Mutations at the interface of a minibinder and a bacterial ABM domain protein

The target is a bacterial ABM domain-containing protein with the sequence: MNIEKSNEIIELVVYTIKPDMNSVYVNTAIEKFRKLVMGFEGFISYEFYQSCRSKNIFMDFVRWESLEFAEEAAKQVKILQKSPEYNEYLDSFASLEIFNHFNQVKAWS

The starting binder has 90 residues: MSKEAKEALKEFKKLYKKLEKKLDKEKYKMKKLENKNKKTGITIYSIIVSPKDSKDEDNPELLGVTTVKIQDGKSDKMKPSEEILKILEN

Computed backbone of the complex, before any changes:
């Protein structure tokens, strides 16, 4: 069994969506937003999760090739998400709980 | 490049040229960006208009933003911000 340490950076975003916006967010707004993120250099993957017990709590799990790519994309996305096609995305948020970047320290399997 | 992608890029370039002619350059600056990811096949063209003396690149005061995304020969519909549209009407 061969275990390699990943050099990927994990971008973890945990947030609450307004209850009346869940359907629009899940079916439309996140689809537009993820494509914006996926256009940036260093992007690897984008996974989207819903809390098992709190239907309006979500998590974005985004993998980047490096911290530098993740931070540069975050700076530009913060600006570009103000384009009108992302209005529903921005308007859906009730609160932001976590926005952070992580490197792998250990892995077990 | 598909016909749809070519038309979207043409519309984007036309918008940029109109803004370049009409923007009050004593007060505002304009930035054109291209972000491309070959692995996902997504290209993003963006226009950002902000105050000329804006110094916070991470959270700028914005007059307006517009983007167009192209993937696999398809494009989304470019939606200029209200502020950009007002500039074009003058």
């Amino acid at each position: 069994m061969n275990i390699e340490k990943s050099n990927e950076i994990i971008e973890l975003v945990v947030y609450t969506i307004k209850p009346d916006m869940n359907s629009v967010y899940v079916n439309t707004a996140i689809e537009k937003f993820r494509k914006l993120v996926m256009g940036f250099e260093g992007f690897i993957s984008y996974e989207f999760y819903q809390s098992c017990r709190s239907k309006n709590i979500f998590m974005d799990f985004v993998r980047w090739e490096s911290l530098e790519f993740a931070e540069e994309a975050a700076k530009q996305v913060k600006i570009l998400q103000k384009s009108p096609e992302y209005n529903e995305y921005l308007d859906s948020f009730a609160s932001l709980e976590i926005f952070n970047h992580f490197n792998q320290v250990k892995a077990w399997s | 490049m598909s016909k749809e992608a070519k038309e979207a890029l043409k519309e984007f370039k036309k918008l940029y040229k109109k803004l370049e002619k009409k923007l009050d350059k004593e007060k505002y600056k304009m930035k054109k960006l291209e972000n491309k990811n070959k692995k996902t096949g997504i290209t993003i063209y963006s226009i950002i208009v902000s105050p000329k003396d804006s110094k916070d690149e991470d959270n700028p005061e914005l007059l307006g933003v517009t983007t167009v995304k192209i993937q696999d020969g398809k494009s989304d519909k470019m939606k200029p911000s209200e502020e950009i549209l007002k500039i074009l009407e003058n």

The site includes a helical stretch of the target around K35 and L36 that leads into loop residues F40 and F43, and another from Q76 to K82 that leads into the S83 to Y86 loop. The binder meets it with three strands and nearby loops. All structures and binding effects here are model predictions, and experiments might show something different. Each design is compared with the parent sequence, the best one up to that point.

T67R scores far below the parent sequence. Binder T67, on the third strand, rests against target L80 and hydrogen bonds to E85. Arginine forms a salt bridge with E85 and a hydrogen bond to Y86, but gives up L80, and binder T40, I44 and S46 also lose packing. The long side chain probably disturbs the surrounding fit more than its charge pairing can repay.

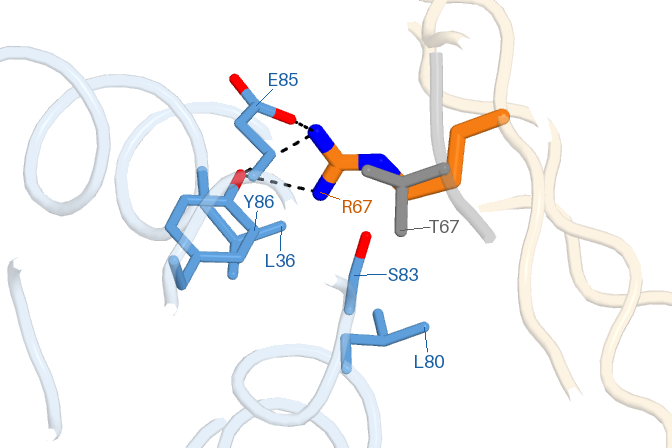
T67R near target L80, E85 and Y86, with the old side chain in gray, the new one in orange and target residues in blue. The close-ups each come from a single predicted structure, whose polar contacts are dashed; the description keeps to bonds found in a majority of the models.

N35V also scores far below the parent. On the first strand, binder N35 lies against target F40 and hydrogen bonds to Q76. Valine keeps the F40 contact but has no polar group to offer Q76, and binder I44 and S46 lose packing too. The hydrogen bond may help hold the strands in place.

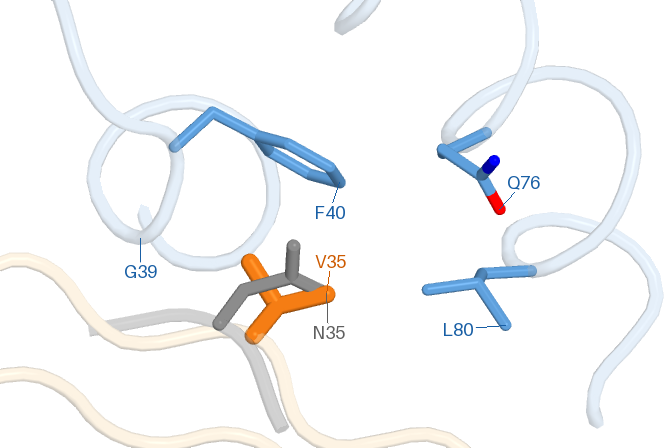
N35V with target G39, F40, Q76 and L80.

D76S with S81F scores below the parent. Both are in a binder loop. Serine removes a negative charge close to target E85, which might be expected to help, while phenylalanine touches target P84 just as S81 does. Binder S46 and D58 lose contacts, and the cost cannot be assigned to either mutation.

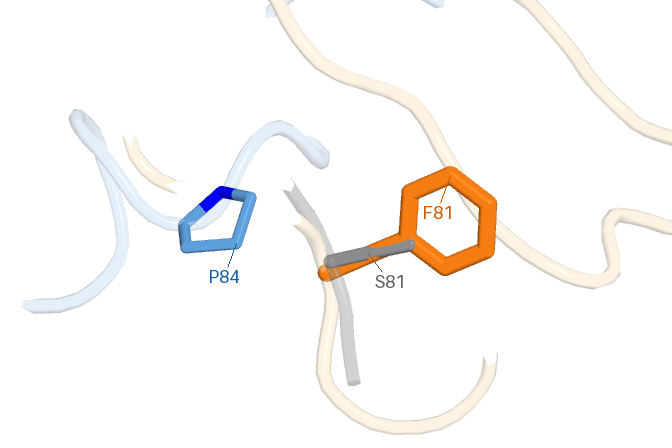
S81F beside target P84.

The pair N37F and I48Y falls far below the parent. Binder N37, on the first strand, hydrogen bonds to the backbone of target M38 and F40, and I48, on the second, sits against target I79 and L80. The variant cannot be placed reliably on the target, so its contacts are unknown. Either aromatic ring could be too large for its position.

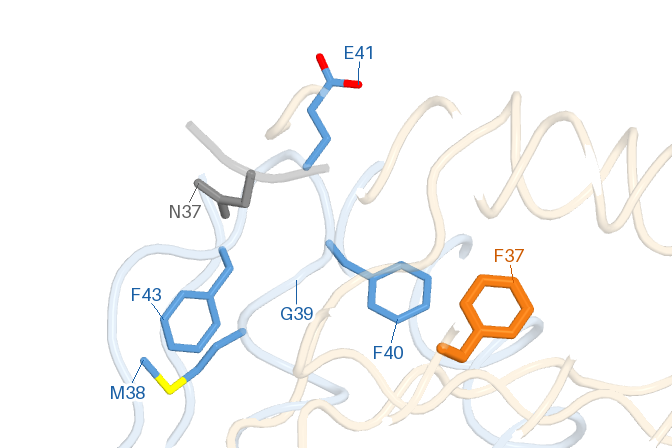
N37F, with the variant laid onto the earlier design's pose, near target M38, G39 and F40.

P80L scores about level with the parent and is not kept. This binder loop position only grazes target P84, whether it holds proline or leucine. Binder K79 gains a contact and I44 loses one, but position 80 itself seems too peripheral to matter much.

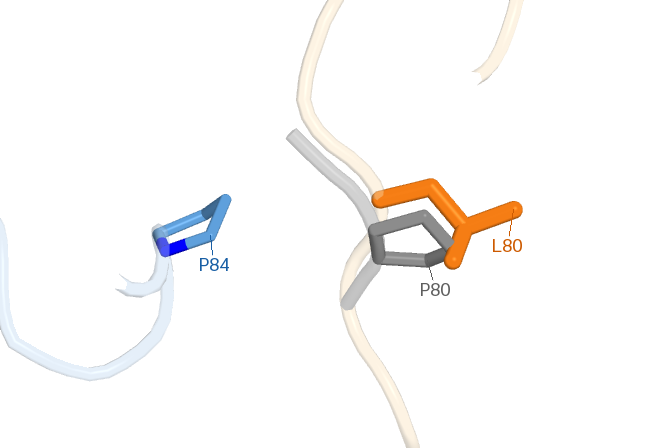
P80L beside target P84.

With L62V the score is again essentially unchanged, and the parent stays. Leucine in this binder loop lies against target I79 and K82, which the shorter valine hardly reaches. That packing appears to contribute little to predicted binding.

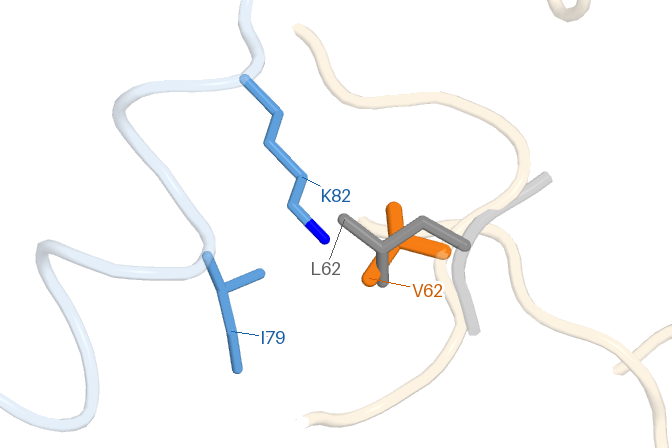
L62V with target I79 and K82.

K79V scores above the parent and is carried forward. The lysine, in a binder loop, touches target E85 but also brings its positive charge near target K32. Valine is uncharged and settles against the ring of target P84. Relief of repulsion and a compact nonpolar contact are both plausible sources of the gain.

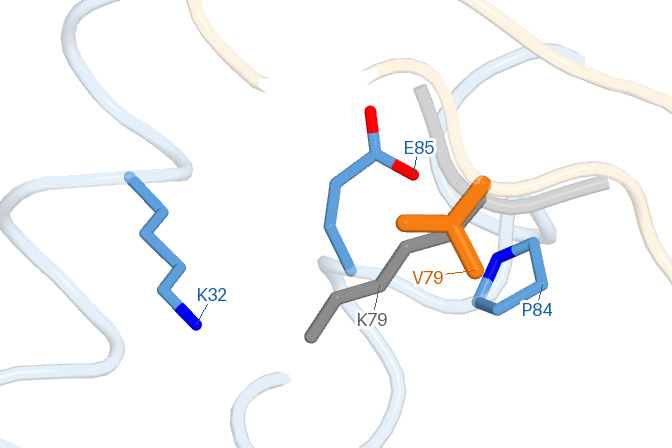
K79V with target K32, P84 and E85.

Combining L62V with D76Y gives a score far below the new parent. Binder V62 touches target K82 but not I79. Tyrosine removes the negative charge near target E85 and hydrogen bonds to target K35, while binder I44 loses its contact with target F40 and binder K69 its contact with L36. Since L62V alone is neutral in the earlier parent, the bulky tyrosine or the combination is the likelier cause.

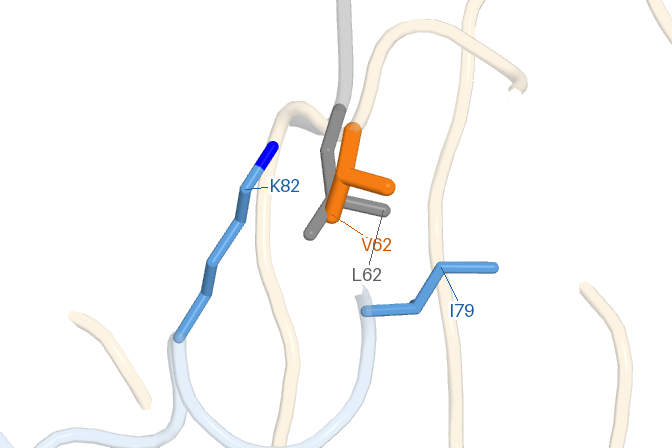
L62V, in the design that also carries D76Y, with target I79 and K82.

K36Y together with T67Y scores far below the parent. Binder K36, on the first strand, makes a main-chain hydrogen bond with target G39, and T67 contacts target L80 and E85. No dependable bound arrangement emerges for the variant. The result fits the poor tolerance of bulk suggested by T67R, although K36Y may contribute.

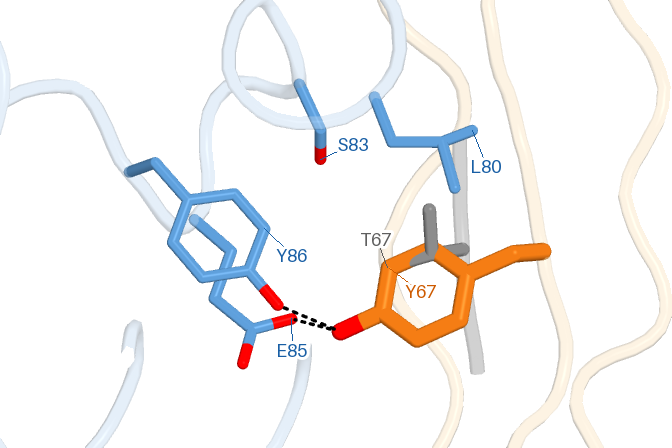
T67Y with target L80, S83, E85 and Y86.

S81A scores below the parent. Alanine touches target P84 as the serine does, binder T67 gains a hydrogen bond to target S83, and binder D76 is no longer close to target E85. These changes look harmless or helpful, so the contacts do not explain the decline.

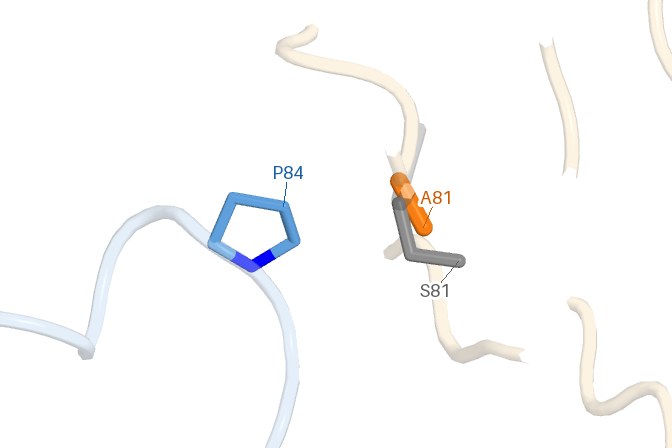
S81A beside target P84.

T40F drops the score far below that of the parent. Binder T40, in the loop between the first two strands, hydrogen bonds to the backbone of target M38 and lies against M38 and F43. Phenylalanine keeps that packing and reaches target I44, but cannot make the hydrogen bond. Binder N37 also loses its main-chain bond to target G39, and binder I42 loses packing on target K35 and M38. The ring probably pushes this edge of the binder out of position.

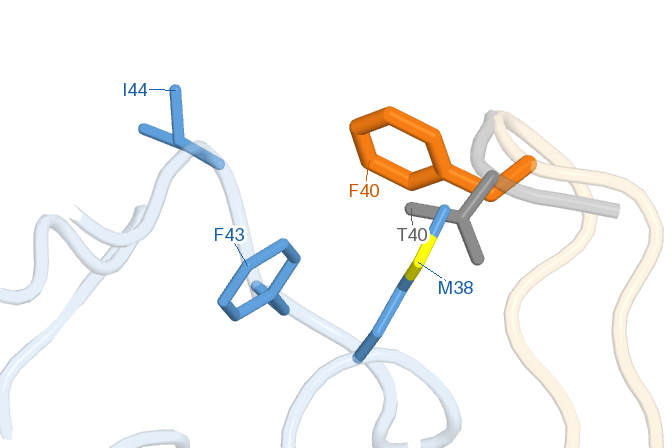
T40F with target M38, F43 and I44.

N37S with E57D scores roughly the same as the parent and is not adopted. Binder S37 keeps the main-chain bond to target G39 but gives up the asparagine's contacts with F40, while binder K36 gains a main-chain bond to target E41. Binder loop residue 57 goes from brushing target K75 and K78 to having no consistent contact. Backbone pairing may be enough to let a smaller polar residue serve at 37.

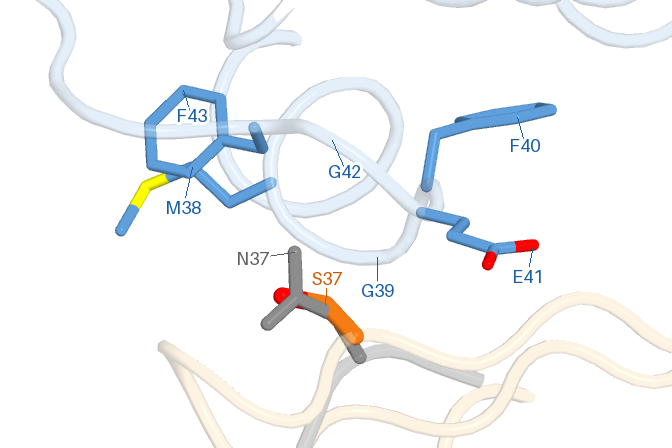
N37S with target M38, G39, F40 and E41.

N35D lands far below the parent. Aspartate is nearly the same shape as asparagine and still lies against target F40, yet the hydrogen bond to target Q76 disappears. It lacks the amide's hydrogen bond donor and places a charge beside an aromatic ring. Valine and aspartate both lose the Q76 bond, which suggests that the neutral amide is what this binder position needs.

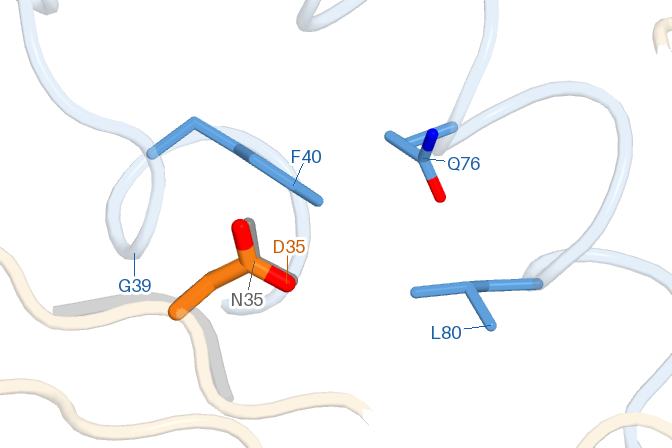
N35D with target G39, F40, Q76 and L80.

L33K with K69L scores above the parent, and both mutations are carried forward alongside K79V. On the binder's first strand, L33 scarcely reaches target Q76, whereas lysine hydrogen bonds to it. On the third, leucine gives up the contacts of K69 with target L36 and Y86 but stays against target K35, removing a positive charge from beside that lysine. Binder T67 gains a hydrogen bond to target S83, and binder N37 loses its main-chain bond to G39. Either the new bond to Q76 or the loss of charge could help, and their shares cannot be separated.

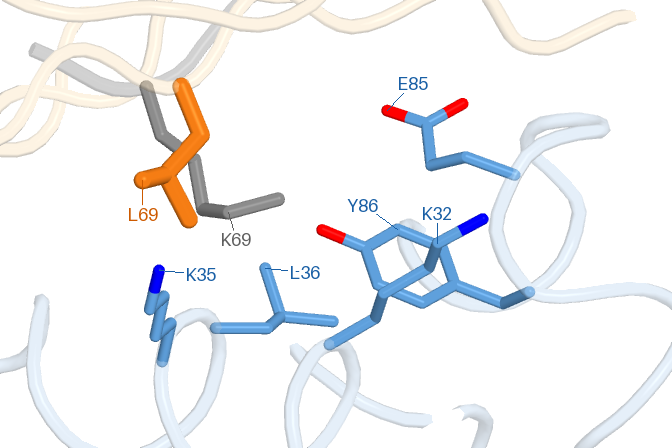
K69L with target K32, K35, L36, E85 and Y86.

V65I scores below this updated parent. Binder V65, on the third strand, fits against target L80, K82 and S83. Isoleucine also reaches target I79, but binder I48 loses target L80, and binder L63 loses both its packing on I79 and its backbone hydrogen bond to K82. Despite new contacts from binder D58, P60 and L62, the extra carbon seems to displace useful neighbors.

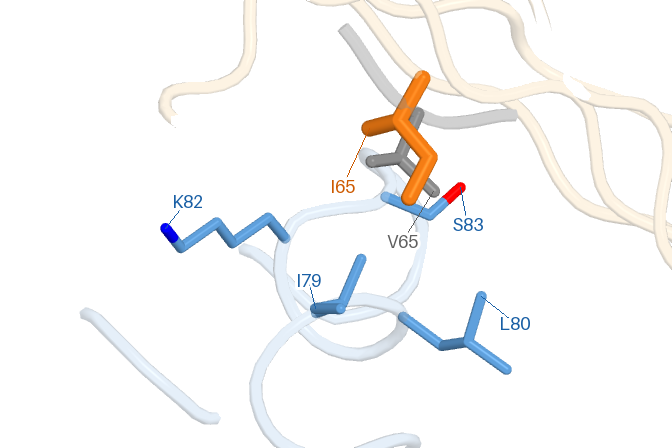
V65I with target I79, L80, K82 and S83.

L63W scores on a par with the parent and is not kept. Tryptophan in this binder loop retains the leucine's contact with target I79 but loses the backbone hydrogen bond to K82. Binder D56 gains a hydrogen bond to target Q76 and binder E57 a salt bridge with target K75, so the gains and the loss may cancel.

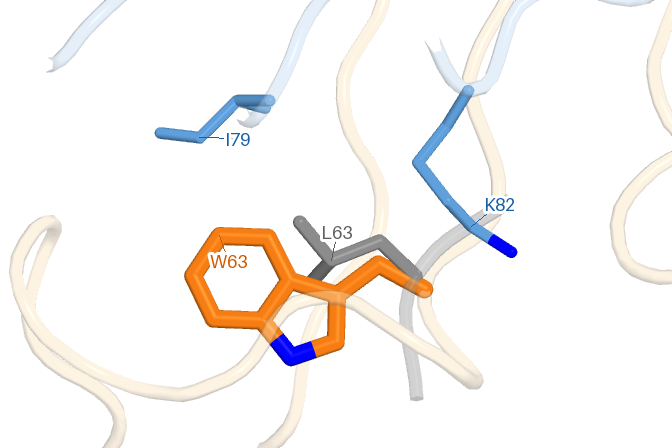
L63W with target I79 and K82.

The best design carries L33K, K69L and K79V. It scores far above the starting binder, and its interface is predicted with confidence.

Its sequence is: MSKEAKEALKEFKKLYKKLEKKLDKEKYKMKKKENKNKKTGITIYSIIVSPKDSKDEDNPELLGVTTVLIQDGKSDKMVPSEEILKILEN

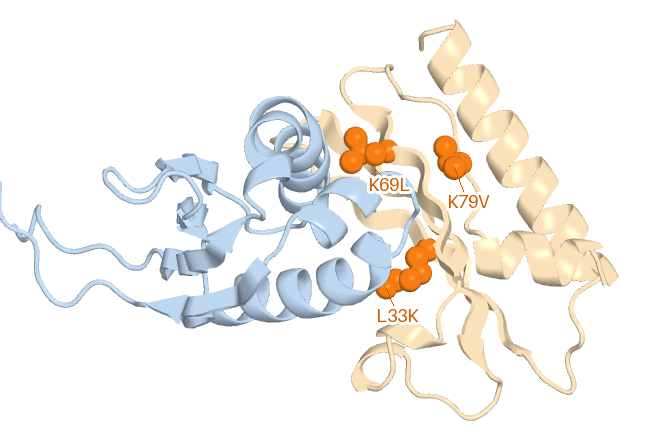
The whole final complex, with the target in pale blue, the binder in pale orange and side chains that differ from the start as orange spheres.

For this target, the predictions favor a nonpolar core bordered by compact hydrogen-bonding residues. Binder I42 and I44 cover the target surface from K35 to F40, while I48, L63 and V65 cover I79 to S83, with valine preferred to isoleucine at 65. The clearest polar requirements are at binder positions 35, 40 and 67: asparagine for target Q76, threonine for the M38 backbone, and threonine for S83 and E85. Binder position 37 appears to accept asparagine or serine. At the rim, the predictions favor binder valine at 79 against target P84, serine at 81, and lysine at 33 paired with leucine at 69. Binder positions 62, 63 and 80 tolerate the single substitutions tried.

The predictions argue against bulky side chains at binder positions 40 and 67, replacing the amide at 35, and placing binder lysines near target K32 and possibly K35. Removing the negative charge at binder 76 brings no benefit in the combinations tried. A new contact seems to improve predicted binding only when the surrounding fit is largely preserved.